Q: The target is a CMP/dCMP-type deaminase domain-containing protein from Hyphomicrobiales, possibly just one domain of it.

Target sequence: MTDMLLALDVAGQSPNKVRQVGACLRLSDGTVITACNTFPAGVQDLPERHEGDGRFVWMEHAERHAIFAAARQGHATAGARLATTFFPCIDCARAIVDAGITCVETPAPAFEDPVWGHSFLRSSVILAEGGVEVRQVSLPES

Starting nanobody: EVQLVESGGGVVQPGGSLRLSCVASRISSNIHLFAWYRQTPGNQRDWLATIILGTITFYADSVKGRFTVSRDNAKNTVYLQMNSLRPEDTALYYCRDVFSDYWGQGTLVTVSS

How does the nanobody sit?

A: Its CDRs meet a target helix running through Leu121, Val125 and Ala128, loop residues around Phe111, and a strand carrying Val134 and Gln136. The contacts are mostly hydrophobic, with nanobody Tyr37 and Arg96 adding polar links to target Glu112. Structures and outcomes here are all computed, not measured, and reflect how a prediction model rates each variant's interface.

Numbering runs sequentially along each chain, not by an antibody scheme. Phe87 and residues numbered above 100 are the target's, and the others named are the nanobody's. Each variant is compared with the parent sequence, the best design so far.

Q: In CDR2, Phe58 lies against target Phe87, Ala108, Pro109, Phe111, Val134 and Gln136. In CDR3, Arg96 forms a salt bridge with Glu112 and Val98 touches Leu121. What do Phe58Arg, Arg96Ser and Val98Pro do?

A: Computed binding goes down sharply, and the nanobody cannot be placed reliably. A charge in a hydrophobic patch, a lost salt bridge and a constrained backbone could each contribute.

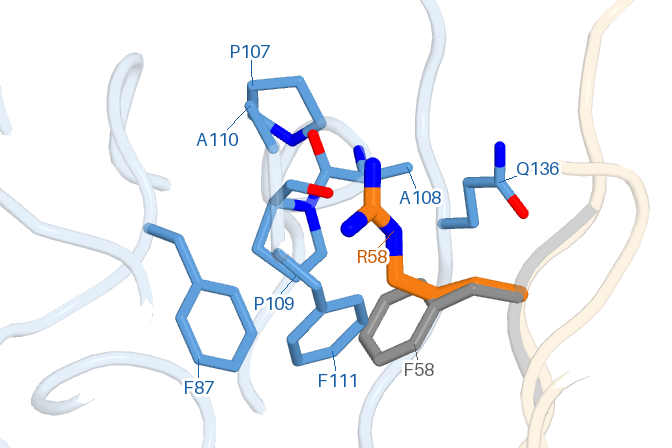
Phe58Arg overlaid on the parent's pose near target Phe87, Pro109 and Phe111, with the old side chain gray, the new one orange and target residues blue. Each close-up shows one of several predicted models, with close polar atoms joined by dashes; the description keeps to bonds found in a majority of the models.

Q: Ile52 in CDR2 touches target Ser124, and Val98 touches Leu121. What about Ile52Val with Val98Asn?

A: This variant comes out far ahead in the prediction and becomes the parent sequence. Val52 meets both Ser124 and Val125, Asn98 keeps Leu121, and Phe58 loses Gln136. The smaller valine may sit better against the helix, though either substitution could be responsible.

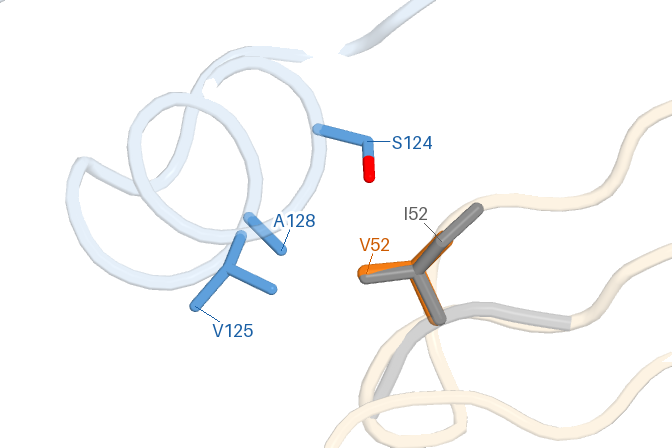
Ile52Val beside target Ser124, Val125 and Ala128.

Q: Gly54 in CDR2 has no steady contact, while Asn98 rests on target Leu121. How do Gly54Asn and Asn98Met fare?

A: They are predicted to improve binding, and both are carried forward. Met98 spans Leu121 and Phe111, as might suit a long, flexible hydrophobic chain. Leu33 gains Val125, framework Trp47 gains Phe111, and Tyr37 loses its packing against Glu112. Asn54 makes no lasting contact, but an indirect effect is possible.

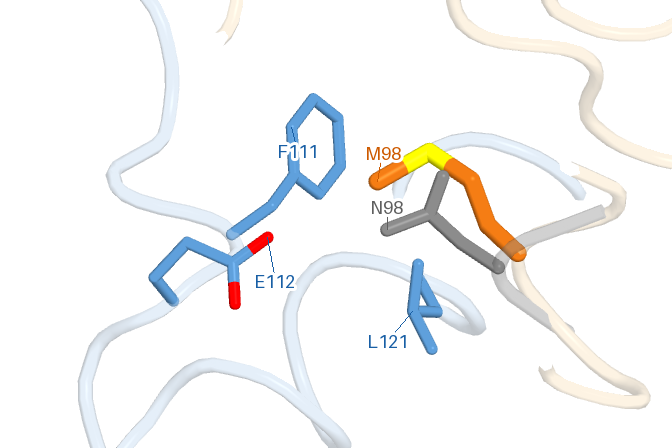
Asn98Met near target Phe111, Glu112 and Leu121.

Q: Val52 meets target Ser124 and Val125, and Ile56 in CDR2 covers Leu127, Ala128 and Val134. What follows from Val52Ile and Ile56Met?

A: The pair comes out behind in the prediction. Both positions keep their partners, and small shifts elsewhere, including His32 leaving Val125, offer no clear explanation.

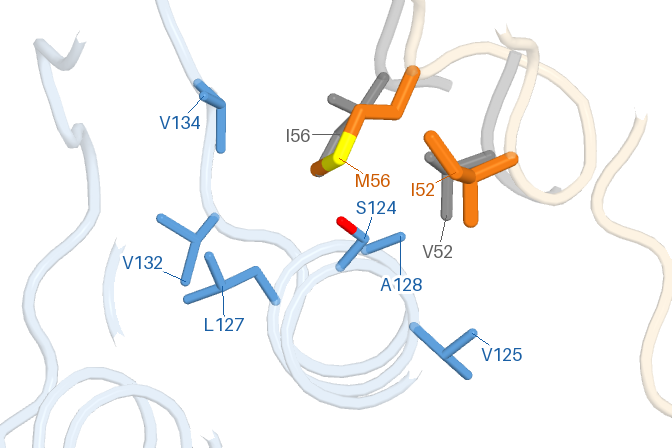
Val52Ile and Ile56Met near target Ser124, Val125, Leu127 and Val134.

Q: Take Asn54Ser, Ile56Leu and Met98Glu. Asn54 lacks a partner, Ile56 covers target Leu127, Ala128 and Val134, and Met98 spans Phe111 and Leu121.

A: Computed binding drops steeply. Leu56 loses Leu127 and Glu98 loses Phe111. A carboxylate probably suits this hydrophobic spot poorly, especially with the target's acidic Glu112 nearby.

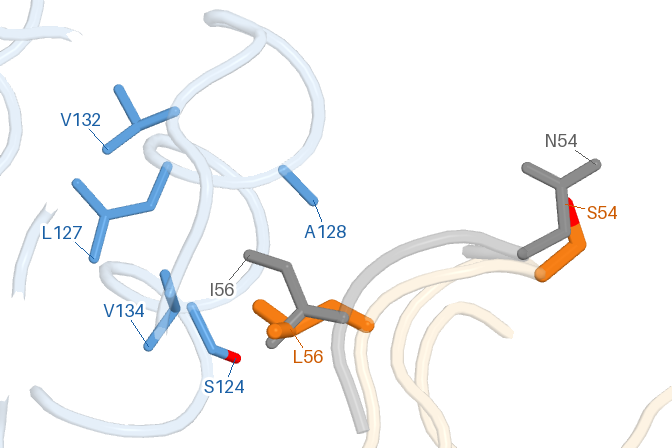
Ile56Leu and Asn54Ser, with target Leu127, Ala128 and Val134.

Q: Leu33 in CDR1 touches target Phe111, Leu121 and Val125, and Tyr59 in CDR2 has a backbone hydrogen bond to Gln136. What about Leu33Pro with Tyr59Phe?

A: Predicted binding is about level, so the parent sequence stays. Pro33 gives up Phe111 but holds the other two. Phe59 keeps the hydrogen bond, which does not need the tyrosine hydroxyl.

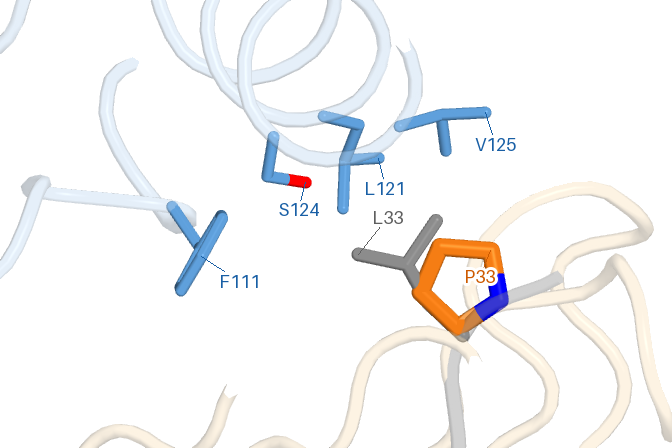
Leu33Pro near target Phe111, Leu121 and Val125.

Q: Thr55 in CDR2 grazes target Ala128, and Phe58 fills the patch around Phe87 and Phe111. What do Thr55Tyr and Phe58Val do?

A: They are predicted to impair binding severely, leaving the placement uncertain. Valine is hydrophobic but probably too small to replace the ring, and Tyr55 might also crowd the helix.

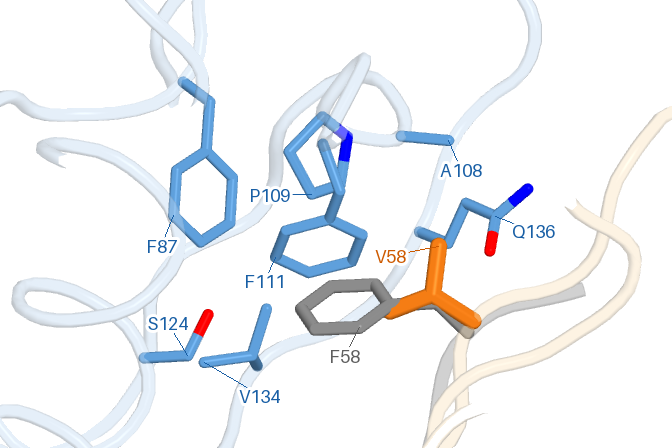
Phe58Val near target Phe87, Pro109, Phe111 and Val134.

Q: Leu33 touches target Phe111, Leu121 and Val125, and Arg96 pairs with Glu112. How about Leu33Gly and Arg96Phe?

A: The variant falls far behind in the prediction. Gly33 only brushes Leu121, Phe96 finds no stable partner, and Leu53, Ile56 and Phe99 each shed a helix contact. Losing both packing and a charge pair likely loosens the fit.

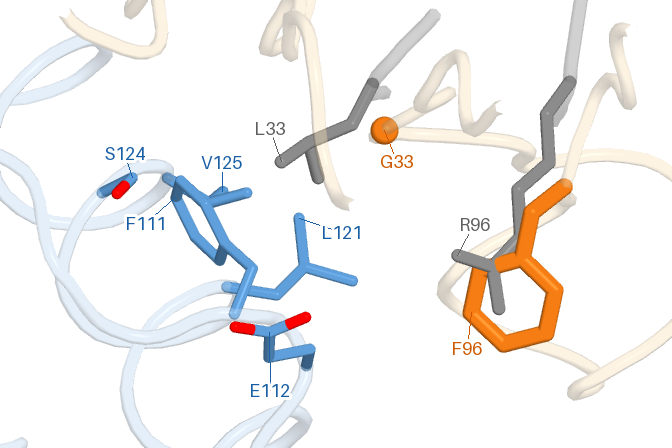
Leu33Gly and Arg96Phe near target Phe111, Glu112 and Leu121.

Q: Val52 rests on target Ser124 and Val125, with Arg96 bridging to Glu112. What happens with Val52Glu and Arg96Glu?

A: Computed binding goes down a long way, and no dependable arrangement emerges. Glu96 would be expected to repel Glu112, while Glu52 would press a charge against the helix.

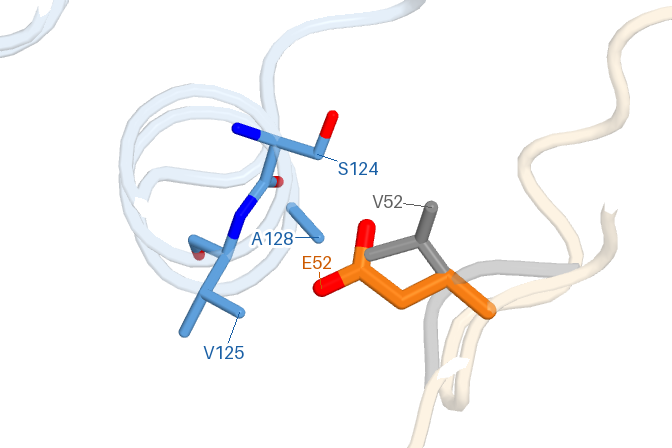
Val52Glu beside target Ser124, Val125 and Ala128.

Q: Consider Leu33Pro, Phe58Asp and Phe99Tyr. Leu33 touches target Phe111, Leu121 and Val125, Phe58 fills the Phe87 patch, and Phe99 in CDR3 meets Leu121 and Arg122.

A: The prediction puts this far behind, without a trustworthy complex. Pro33 appears in a neutral variant, so suspicion falls mainly on the small, charged Asp58, though Tyr99 may contribute.

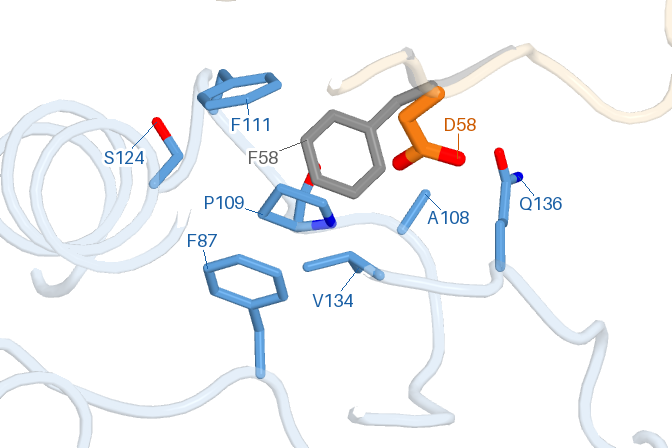
Phe58Asp overlaid on the parent's pose near target Phe87, Pro109 and Phe111.

Q: Tyr59 bonds through its backbone to target Gln136, and Arg96 pairs with Glu112. What of Tyr59Lys and Arg96His?

A: These are predicted to impair binding. The backbone bond survives, but His96 loses Glu112, plausibly because histidine is shorter and mostly uncharged. Framework Lys64 also loses a hydrogen bond to the Gln136 backbone.

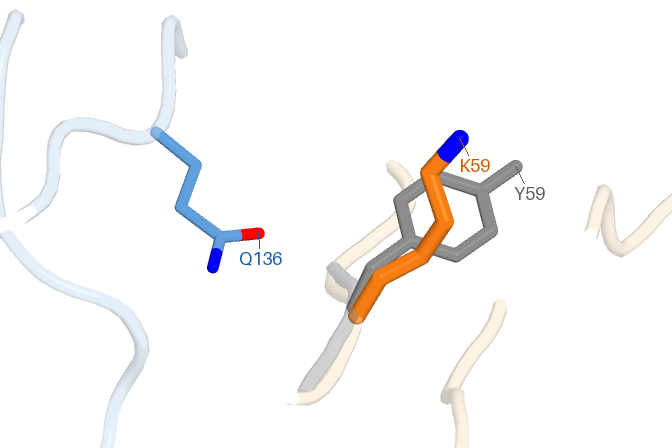
Tyr59Lys beside target Gln136.

Q: His32 in CDR1 touches target Val125, Asn54 has no partner, and Ile56 covers Leu127, Ala128 and Val134. What about His32Leu, Asn54Ser and Ile56Leu?

A: Computed binding hardly moves, and the parent sequence stands. Leu32 keeps Val125, while Leu56 again loses Leu127. This points to Met98Glu as the main cause of the earlier drop with Ser54 and Leu56, unless Leu32 is compensating here.

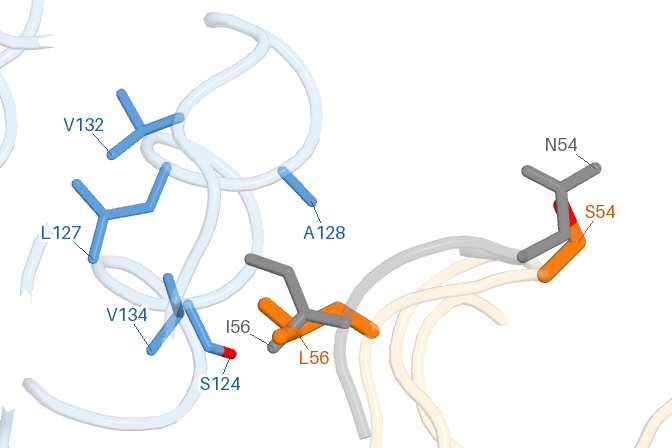
Ile56Leu and Asn54Ser, with target Leu127, Ala128 and Val134.

Q: Tyr59 bonds to target Gln136, Met98 spans Phe111 and Leu121, and Phe99 meets Leu121 and Arg122. How do Tyr59Thr, Met98Val and Phe99Asp fare?

A: Computed binding goes down. Thr59 keeps the backbone bond, but Val98 and Asp99 only skim Leu121. The shorter side chains seem to leave it poorly covered, and Asp99 forms no salt bridge with Arg122.

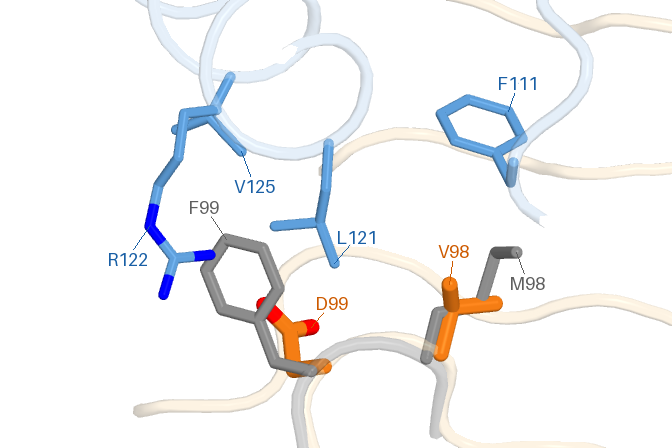
Met98Val and Phe99Asp near target Phe111, Leu121 and Arg122.

Q: Arg96 pairs with target Glu112, and Phe99 lies on Leu121 and Arg122. What do Arg96Phe and Phe99Val do?

A: They are predicted to impair binding greatly. Neither new residue holds a contact, so CDR3 probably suffers from losing its charge pair and aromatic packing together.

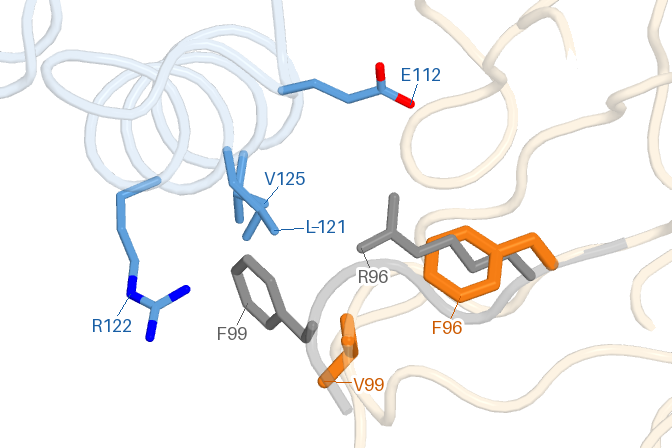
Arg96Phe and Phe99Val near target Glu112, Leu121 and Arg122.

Q: In CDR2, Thr50 touches target Phe111, Leu53 meets Ala128 and Glu129, and Tyr59 bonds to Gln136. What about Thr50Asn, Leu53Phe and Tyr59Leu?

A: This comes out behind in the prediction, although all three keep their partners and Phe53 adds Val125. Losses elsewhere may matter more: Leu33 leaves Val125, Trp47 leaves Phe111, and Lys64 loses its bond to Gln136.

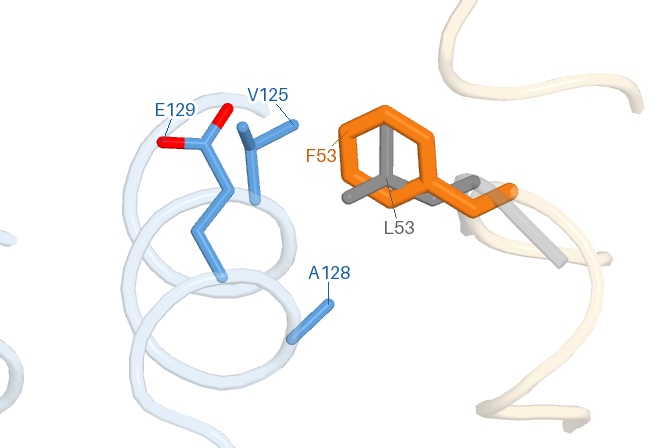
Leu53Phe near target Val125, Ala128 and Glu129.

Q: In CDR1, Ser28 has no steady contact, His32 touches target Val125, and Leu33 meets Phe111, Leu121 and Val125. What follows from Ser28Thr, His32Leu and Leu33Val?

A: Computed binding goes up, making this the parent sequence. Thr28 stays clear of the target, Leu32 keeps Val125, and Val33 holds only Leu121. Leucine may match the nonpolar Val125 better than histidine does, but the contacts alone don't explain the gain.

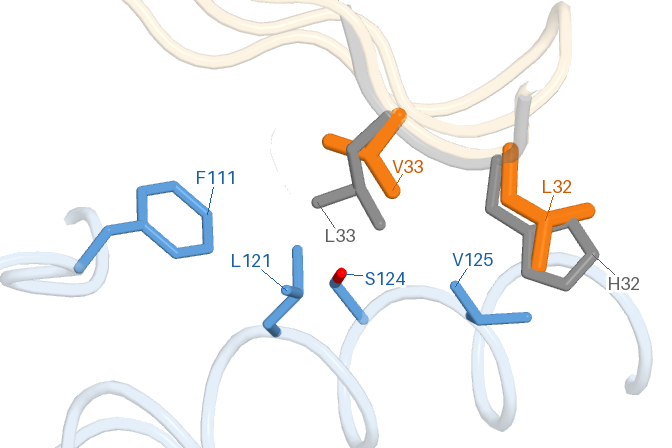
His32Leu and Leu33Val near target Phe111, Leu121 and Val125.

Q: Phe58 still fills the target's Phe87 patch, while Arg96 now only grazes Glu112. How about Phe58Asn and Arg96Asn?

A: The variant lands far behind in the prediction, with its position unresolved. Since Arg96 makes so little contact in this parent, replacing the ring with a small polar amide is the likelier cause.

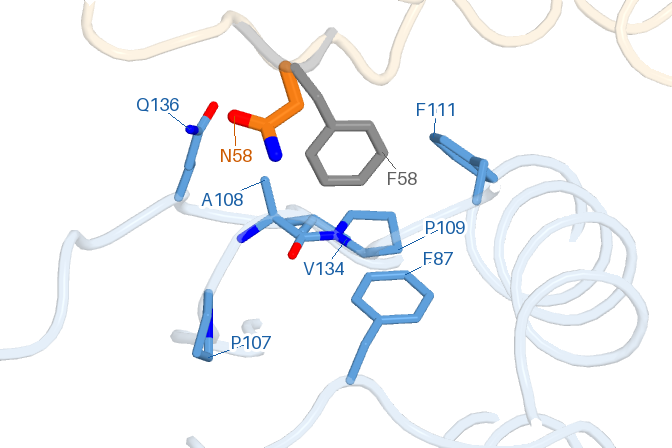
Phe58Asn overlaid on the parent's pose near target Phe87, Pro109 and Phe111.

Q: Leu53 meets target Ala128 and Glu129, Ile56 covers Leu127, Ala128 and Val134, and Phe99 touches Leu121, Arg122 and Val125. What do Leu53His, Ile56Ser and Phe99Tyr do?

A: They are predicted to impair binding. His53 gains a hydrogen bond to Glu129, but Ser56 only brushes Ala128 and Val134, and Tyr99 keeps just Leu121. The new bond apparently cannot repay the lost packing.

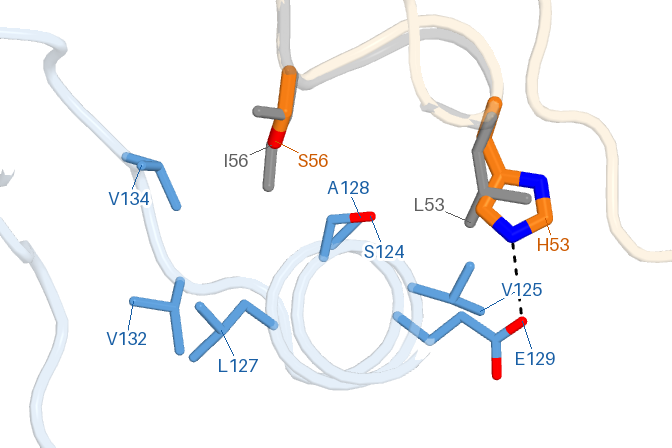
Leu53His and Ile56Ser near target Leu127, Ala128, Glu129 and Val134.

Q: Which design is best overall?

A: The one carrying Ser28Thr, His32Leu, Leu33Val, Ile52Val, Gly54Asn and Val98Met. It is far ahead of the start in predicted binding, with a confidently modelled interface.

Final sequence: EVQLVESGGGVVQPGGSLRLSCVASRITSNILVFAWYRQTPGNQRDWLATIVLNTITFYADSVKGRFTVSRDNAKNTVYLQMNSLRPEDTALYYCRDMFSDYWGQGTLVTVSS

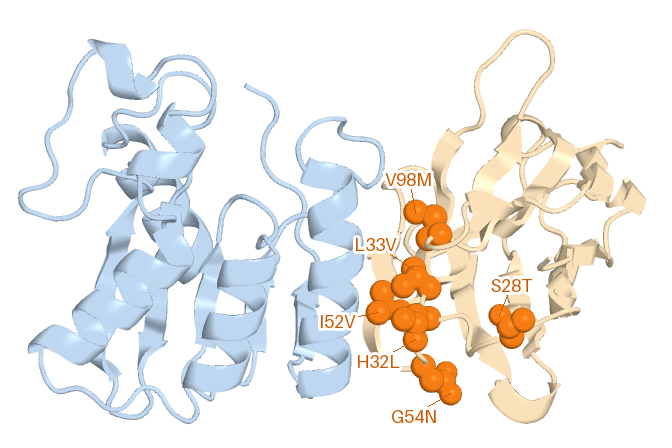
The final complex, with the target pale blue, the nanobody pale orange and side chains that differ from the start as orange spheres.

Q: What does this target want from a binder?

A: The predictions favor broad hydrophobic coverage, though the substitutions come in groups, so individual roles are inferred. They favor Phe58 in the target patch formed by Phe87, Ala108, Pro109, Phe111 and Val134, since every variant replacing it loses a reliable placement. Met98 and Phe99 suit the region around Leu121. Along the helix, aliphatic side chains are favored at 32, 33, 52, 53 and 56, with compact valines at 33 and 52.

At the polar edges, Tyr37 hydrogen bonds to target Glu112, Asp61 to Ser138, and the Tyr59 backbone to Gln136. Arg96 is worth keeping near Glu112, as every variant replacing it falls behind, even though its final contact is slight. The predictions argue against acidic residues at 52, 58, 96, 98 and 99, against small side chains at 58 and 99, and against trading hydrophobic packing for a single hydrogen bond.